Client: The target is an ABM domain-containing protein, possibly just one domain of it: MAKAYLQITLKINAPEREAATKVYTAYKEPFLSGISGAVSKELLVRDEDVQVLHGFTSEADAKAYLESDLFTNDVVVGLKDLLQAEPEIRIYSTF

The starting nanobody is: DVQLVESGGGLVQPGGSLRLSCAASESISGIRFLAWYRQGPGEQRELVAVIARNGITNYADSVKGRFTISRDNAKNMVYLLMSNLRPEDTAVYYCNRLGAEPWGQGTQVTVSS

Backbone model:
């Protein structure tokens, strides 16, 4: 199914986690329905940070998403007041 | 390792204008998000404005309509044009990659009658 995964790791303090979850929820369906090659989106949570894990049909689609208005607005409108550091972005291909 | 150096601060009367500059040590064309923050006396640092690589901007409510962030990738510069300045805009202003360590020294803006 997914042949690539995009990991976006976000440093968000515990009091802001509920707000971050709402941003994740608001941007999930537009991602799944509107982004070429999108197959999954999950929010992963641990004590130190949160991660949005995106599944794509290709690495090229993952790279294209990072240049999209949807991704950009997720950060500059949704997350801007919640982030404690620049988002960490990694793309993996499945083997 | 990109270094960001702020300048252009100073003393200005209420209602006045200033343009802050942020010079980057390397190309900023690949940097996805650049931002201005400010920290007033005894306050936490707060985000003022952000600009994405594709030109999309957003602002803190307290500065909307008065401040404009821009980036000039050819000159490796980020700017903050501040107009209609108020005493509550008094702060050290910082240019940064959306909260990343380390922070620069900042540039002081003082709005005083």
């Amino acid at each position: 199914m997914a042949k690539a995964y995009l990991q976006i790791t976000l440093k968000i303090n515990a009091p802001e986690r509920e707000a971050a979850t709402k941003v994740y929820t608001a941007y999930k369906e537009p991602f799944l329905s509107g982004i070429s090659g999108a197959v999954s989106k999950e929010l992963l949570v641990r004590d130190e940070d949160v991660q949005v894990l995106h599944g794509f049909t290709s690495e090229a689609d993952a790279k294209a998403y990072l240049e999209s208005d949807l991704f950009t607005n997720d950060v500059v409108v949704g997350l801007k007041d919640l982030l404690q550091a620049e988002p960490e972005i990694r793309i993996y291909s499945t083997f | 390792d990109v270094q960001l150096v702020e300048s252009g601060g100073g003393l200005v009367q209420p209602g006045g204008s200033l343009r802050l500059s942020c010079a980057a040590s390397e190309s900023i064309s690949g940097i996805r998000f650049l931002a201005w923050y400010r920290q007033g006396p005894g306050e936490q640092r707060e985000l003022v404005a952000v600009i994405a690589r594709n030109g999309i901007t957003n602002y803190a409510d307290s500065v909307k309509g008065r401040f404009t962030i821009s980036r000039d990738n050819a000159k490796n510069m980020v700017y903050l044009l501040m107009s209609n300045l108020r005493p509550e805009d008094t702060a050290v202003y910082y240019c940064n990659r959306l909260g990343a360590e380390p922070w620069g020294q900042g540039t002081q803006v003082t709005v005083s009658s």

Where does it sit?

Consultant: On a patch running from target Leu66 to Ile89, with helical residues such as Glu67, Phe71, Val75 and Val76, followed by a loop that includes Lys80, Leu83 and Glu86. Numbering is sequential along each chain, with no antibody scheme. Every structure and binding effect here is inferred by computation rather than observed.

Client: What does the binder mutation Asn58Asp do in CDR2?

Consultant: It is expected to help. Asn58 hydrogen-bonds to the backbone of target Val76 and rests against Lys80. Aspartate gives up that bond but lies against Val76, Val77 and Lys80, forming a salt bridge with the lysine. That charge pairing probably explains the gain, and this design becomes the current lead.

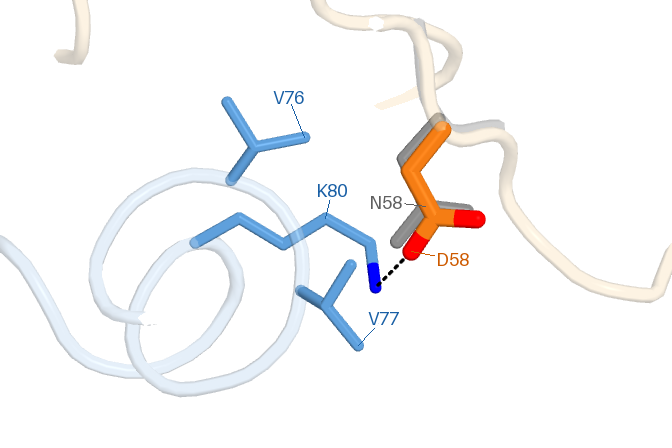
Asn58Asp beside target Val76, Val77 and Lys80, with the old side chain gray, the new one orange and target residues blue. Each close-up shows one of several predicted models, with close polar atoms joined by dashes; some don't hold up in repeat predictions, and the text doesn't count them.

Client: What about Phe33Met in CDR1 with Ala100Val in CDR3?

Consultant: The design scores far below the current lead. Binder Phe33 normally nestles against target Phe71, Val75 and Val76, while Ala100 has no lasting contact. The variant cannot be placed reliably, so its contacts are unknown. Losing the ring is a plausible cause, though the mutations are not separated.

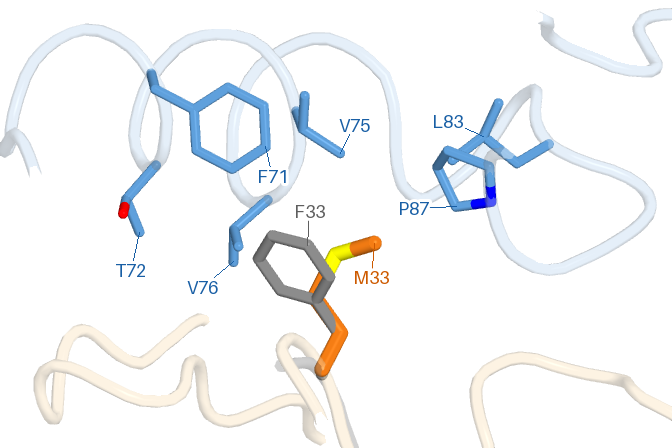
Phe33Met with target Phe71, Val75, Val76 and their neighbors.

Client: And Phe33Ile with Thr57Ile?

Consultant: This is expected to be a much weaker binder, again without a trustworthy pose. Thr57 in CDR2 only grazes target Val76, so suspicion falls on position 33, where a branched side chain may not cover the hydrophobic patch as a ring does.

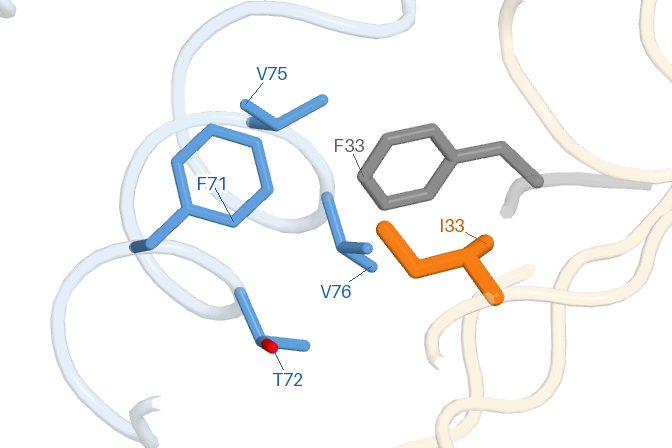
Phe33Ile with target Phe71, Thr72, Val75 and Val76.

Client: How does Thr57Asp fare with Gly99Arg in CDR3?

Consultant: The modelled interface improves. Position 57 remains marginal, but where Gly99 hardly reached the target loop, arginine hydrogen-bonds to the backbone of Lys80 and Leu83 and lies along Leu83 and Ala85. Binder Ile56 also gains target Asn73, although Leu98 loses its backbone bond to Glu86 and Arg32 leaves Ile89. Arginine's reach may be the benefit, but credit belongs to the pair, and both enter the current lead.

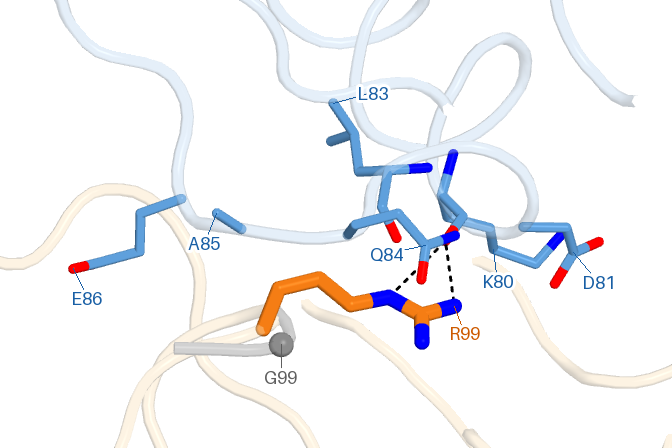
Gly99Arg beside the target loop, including Lys80, Leu83 and Ala85.

Client: Suppose we make Ile56Gln and Arg97Asn.

Consultant: That is predicted to diminish binding sharply. In CDR2, Ile56 covers target Asp69, Thr72, Asn73 and Val76, whereas glutamine keeps only Thr72 and Asn73. In CDR3, the salt bridge from Arg97 to target Glu86 becomes a neutral hydrogen bond, and Arg99 loses Lys80 and Leu83. Lost hydrophobic cover and lost charge could both contribute.

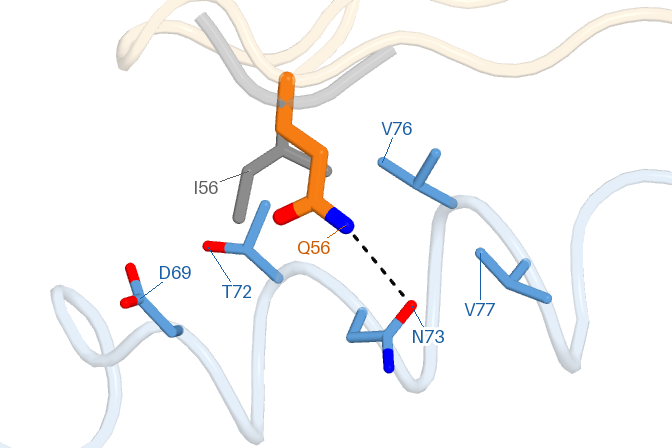
Ile56Gln with target Asp69, Thr72, Asn73, Val76 and Val77.

Client: What of Asn54Ser in CDR2, with the reversion Asp57Thr?

Consultant: They are expected to hurt. Binder Asn54 hydrogen-bonds to target Asp69, while the shorter serine merely brushes Thr72. Position 57 stays peripheral, and Ile56 loses Asn73. Arg99 gains a backbone bond to Glu86, apparently too little to compensate.

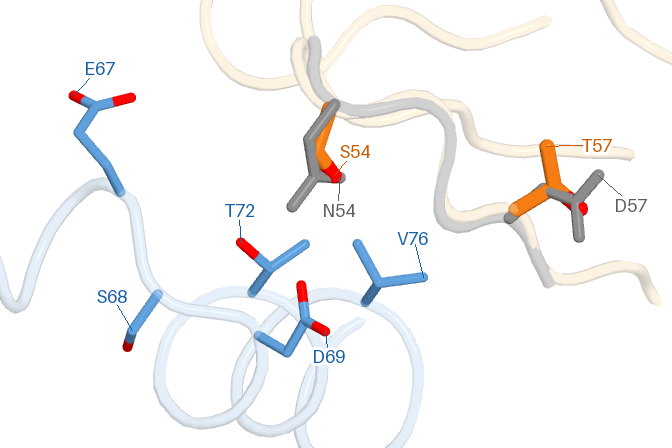
Asn54Ser and Asp57Thr near target Asp69, Thr72 and Val76.

Client: And Arg53Asn alone?

Consultant: Predicted binding is about the same. This CDR2 arginine forms a salt bridge with target Glu67, which asparagine scarcely reaches. The bridge seems dispensable, perhaps because binder Arg32 pairs with the same glutamate. The current lead keeps Arg53.

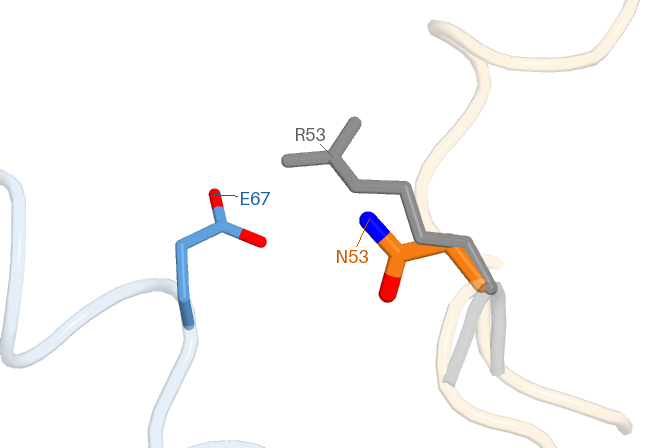
Arg53Asn beside target Glu67.

Client: What happens with Arg32Asp in CDR1 and Asn54His?

Consultant: The modelled interface deteriorates badly. Arg32 lies against target Leu66, hydrogen-bonds to its backbone and pairs with Glu67. Aspartate does none of this, only skimming Ile89, and its charge may be unwelcome near Glu67. His54 trades the Asp69 bond for contact with Thr72, and binder Ile56 loses Val76, so the blame may be shared.

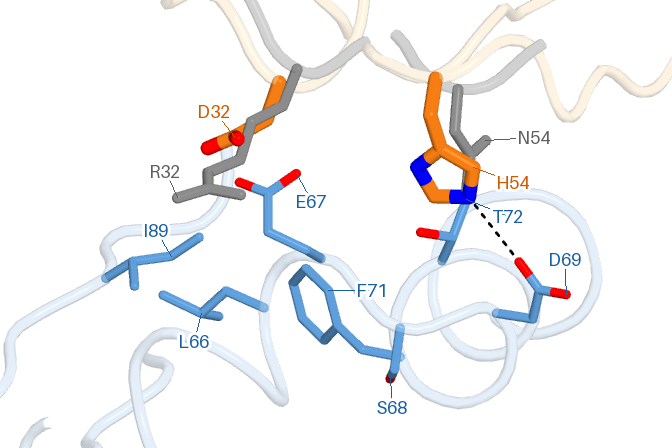
Arg32Asp and Asn54His with target residues including Leu66, Glu67, Asp69 and Thr72.

Client: How about Phe33Tyr with Arg99Lys?

Consultant: The design scores below the current lead. Tyrosine keeps target Val75 and Val76 but loses Phe71, perhaps because its hydroxyl sits poorly there. Lysine lies along Leu83, Gln84 and Ala85 without arginine's hydrogen bonds to the backbone. Either conservative change could be responsible.

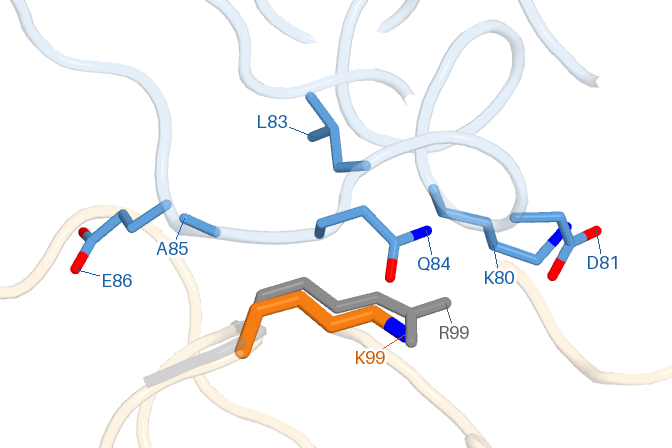
Arg99Lys beside the target loop, including Lys80, Leu83, Gln84 and Ala85.

Client: What does Tyr59Phe do in CDR2?

Consultant: The modelled interface is essentially unchanged. Either ring makes only glancing contact with target Lys80, so the hydroxyl seems to matter little. The current lead stays.

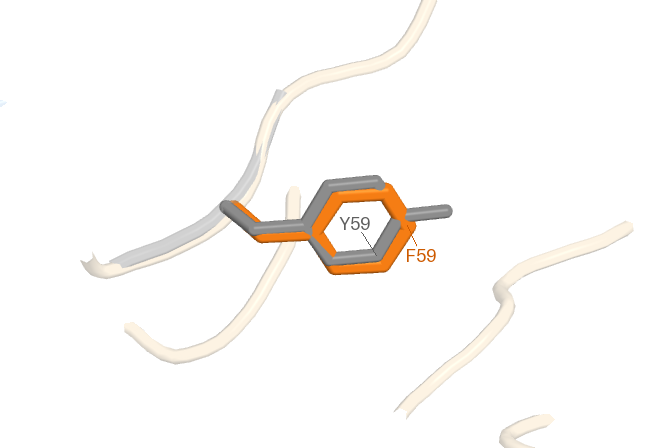
Tyr59Phe, with no target residue close enough to draw.

Client: And Tyr59Phe together with Leu98Ile in CDR3?

Consultant: That pair is predicted to boost binding. Leu98 only skirts the target, but isoleucine settles against Leu83, Ala85 and Glu86 and restores the backbone-to-backbone bond with Glu86. Binder Arg32 regains Ile89, while Asn54 loses its Asp69 bond and Arg99 shifts from Lys80 and Leu83 to Gln84. Since Tyr59Phe alone is neutral, isoleucine probably drives the gain, its branching perhaps favoring an extended backbone. Both mutations join the current lead.

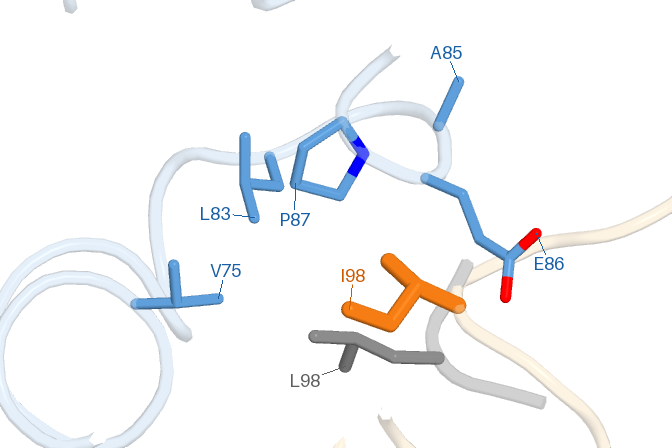
Leu98Ile with target Val75, Leu83, Ala85, Glu86 and Pro87.

Client: What about Ala52Leu in CDR2 with Arg97Tyr?

Consultant: They are expected to hurt greatly, and no dependable pose emerges. Ala52 sits just at the edge of target Thr72 and Val76, where leucine might crowd the fit, and tyrosine cannot replace Arg97's salt bridge to Glu86. Both explanations are tentative.

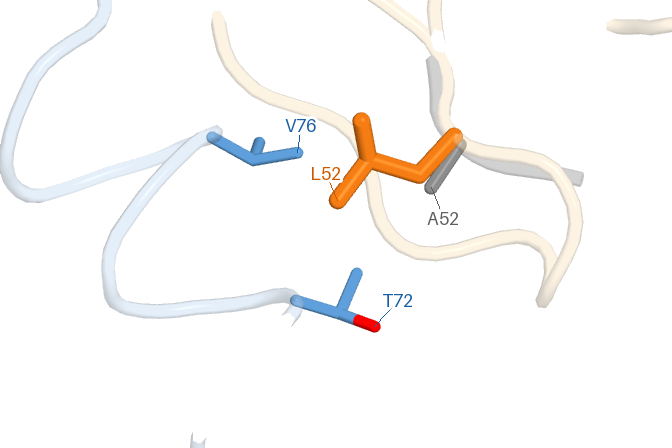
Ala52Leu, laid onto the earlier design's pose, with target Thr72 and Val76.

Client: How does Arg32Tyr compare?

Consultant: It is expected to be a weaker binder. The ring lies against target Leu66, Phe71 and Ile89, and binder Ala52 and Asn54 pick up Thr72. But the Leu66 backbone bond and the Glu67 salt bridge disappear, suggesting that extra nonpolar contact cannot replace them.

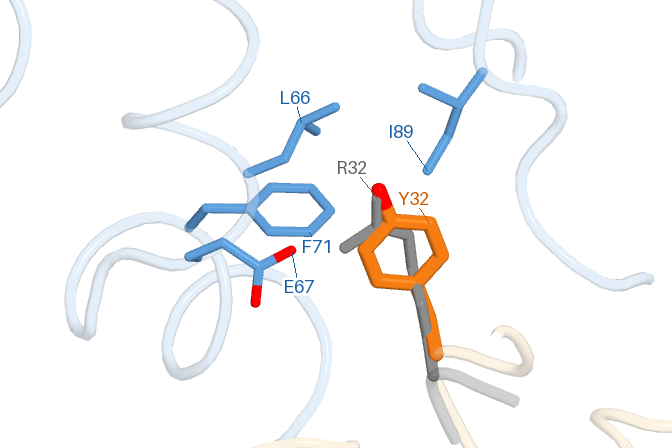
Arg32Tyr with target Leu66, Glu67, Phe71 and Ile89.

Client: And Arg32Leu with Ile56Lys?

Consultant: The modelled interface deteriorates. Leucine only brushes arginine's former partners, and Lys56 keeps target Thr72 and Asn73 while losing Asp69 and Val76. Binder Asn54 finds the backbone of Glu67, which apparently does not offset those losses.

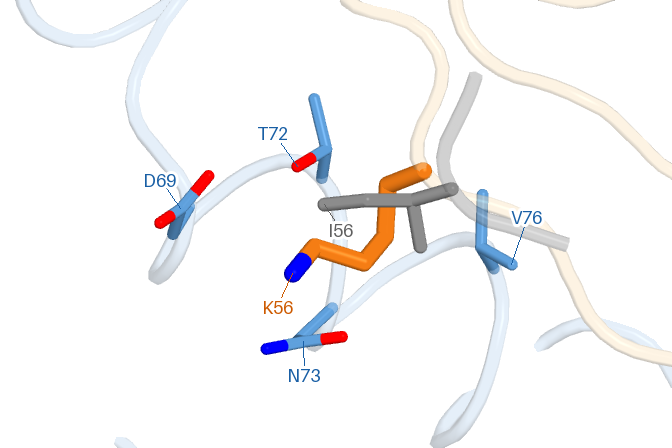
Ile56Lys with target Asp69, Thr72, Asn73 and Val76.

Client: What does Arg32Leu do by itself?

Consultant: It scores below the current lead. Leucine makes faint contact with target Leu66, Phe71 and Ile89 and cannot supply arginine's hydrogen bond or charge. This mutation could account for the previous decline, leaving the effect of Ile56Lys unclear.

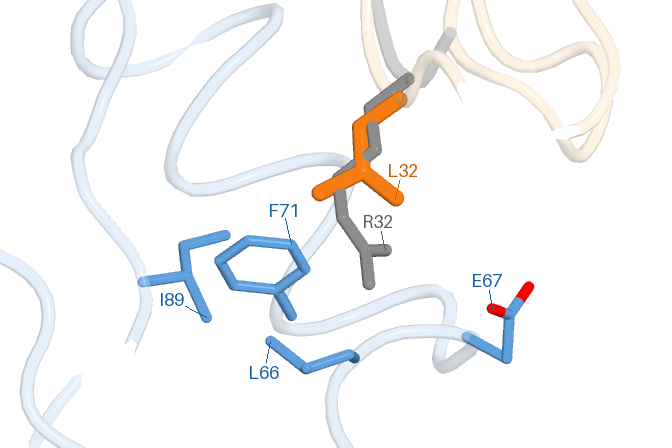
Arg32Leu with target Leu66, Glu67, Phe71 and Ile89.

Client: Suppose Arg32Leu comes with the reversion Arg99Gly.

Consultant: That is predicted to diminish binding severely. Leu32 again lacks the polar links. Gly99 makes a backbone bond with target Glu86 but gives up Gln84, while binder Ile98 shifts from Ala85 and Glu86 toward Lys80, and Ile56 loses Val76. The drop exceeds that of Arg32Leu alone, so Arg99 seems to matter, perhaps by positioning CDR3.

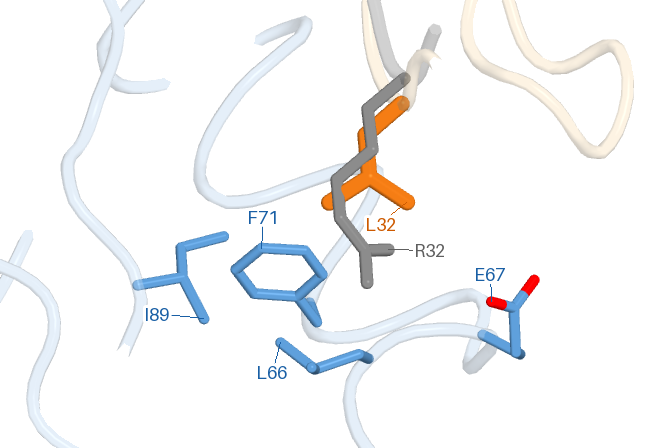
Arg32Leu in this design, with target Leu66, Glu67, Phe71 and Ile89.

Client: What about Phe33Leu with Ala52Tyr?

Consultant: The design scores far below the current lead. Tyr52 takes over target Phe71, Val75 and Val76, meets Thr72 and hydrogen-bonds to the Leu66 backbone, while Leu33 ends up at Pro87. Binder Arg32 loses its own Leu66 bond, and Ile56 loses Asn73 and Val76. The new ring appears to displace useful contacts rather than add to them.

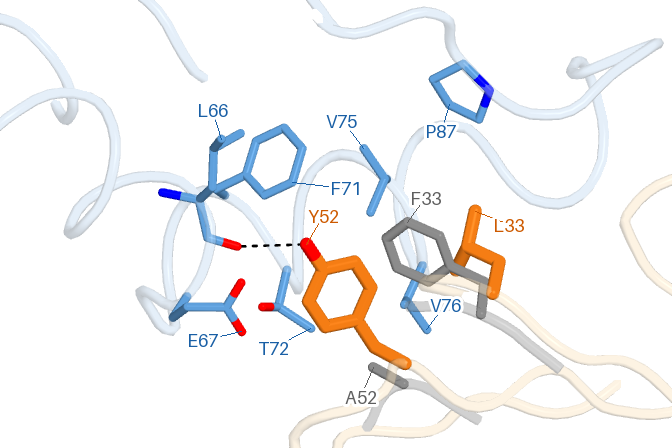
Phe33Leu and Ala52Tyr with target residues including Leu66, Phe71, Val75, Val76 and Pro87.

Client: And Arg97Tyr with Ile98Thr?

Consultant: This is expected to be a far weaker binder. Tyr97 hardly reaches target Glu86, so the salt bridge is gone. Threonine is branched like isoleucine but smaller and polar, and it loses both the snug fit against the loop and the Glu86 backbone bond. Either loss could be costly.

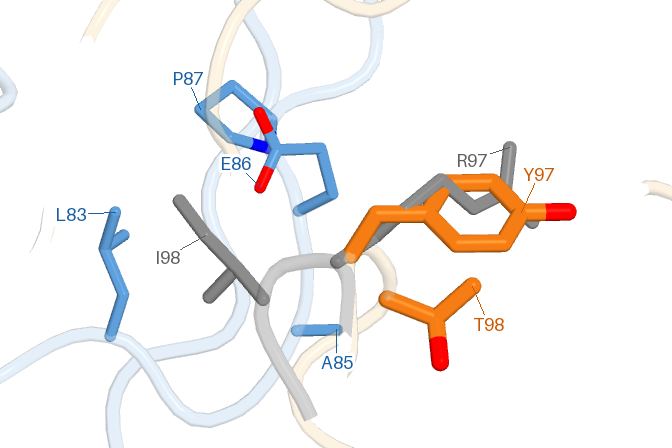
Arg97Tyr and Ile98Thr with target Leu83, Ala85, Glu86 and Pro87.

Client: What does Phe33Leu do alone?

Consultant: The modelled interface deteriorates sharply. Leucine keeps target Val75 but loses Phe71 and Val76. Binder Arg32 moves onto Phe71 and loses its Glu67 salt bridge, and Ile98 loses its Glu86 backbone bond. This isolates position 33 and suggests that the ring steadies contacts well beyond its own.

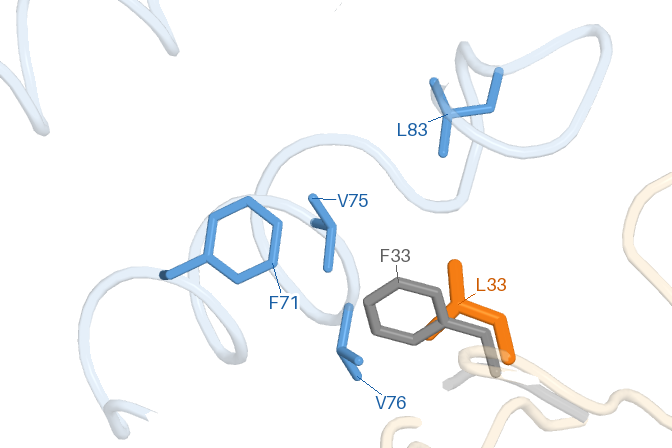
Phe33Leu with target Phe71, Val75, Val76 and Leu83.

Client: Which design comes out best overall?

Consultant: The one carrying Thr57Asp, Asn58Asp, Tyr59Phe, Leu98Ile and Gly99Arg. It is expected to be a far stronger binder than the start, and its interface is modelled with confidence: DVQLVESGGGLVQPGGSLRLSCAASESISGIRFLAWYRQGPGEQRELVAVIARNGIDDFADSVKGRFTISRDNAKNMVYLLMSNLRPEDTAVYYCNRIRAEPWGQGTQVTVSS

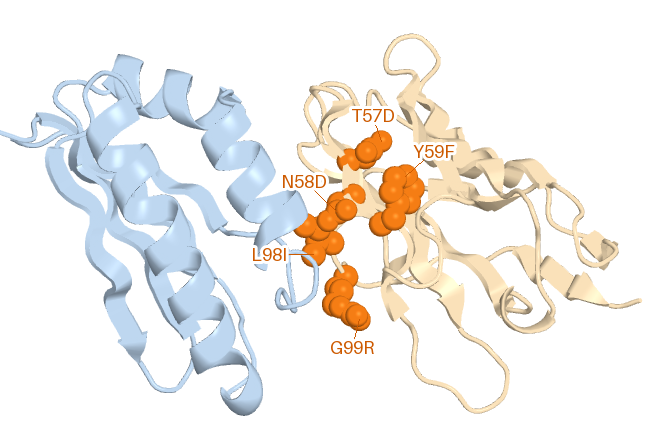
The whole final complex, with the target pale blue, the binder pale orange and side chains that differ from the start as orange spheres.

Client: What does this target want from a binder?

Consultant: The predictions favor a hydrophobic center flanked by matched charges. At the center, binder position 33 wants phenylalanine against target Phe71, Val75 and Val76. Binder Val50 and Ile56 also cover Val76, though the evidence for Ile56 comes only from paired mutations.

Around that center, the predictions favor binder Arg32 for target Glu67 and the Leu66 backbone, Asp58 for Lys80, and probably Arg97 for Glu86. Along the target loop, they favor Ile98, which combines nonpolar contact with a backbone bond to Glu86, and the long side chain of Arg99. Binder positions 53 and 59 tolerate the substitutions tried, and the separate role of Asp57 is unresolved.

The predictions argue against aliphatic side chains at binder position 33 and against giving up arginine at 32. Less firmly, because those mutations come in pairs, they discourage bulk at 52, polar side chains at 56 or 98, and removing the charge at 97.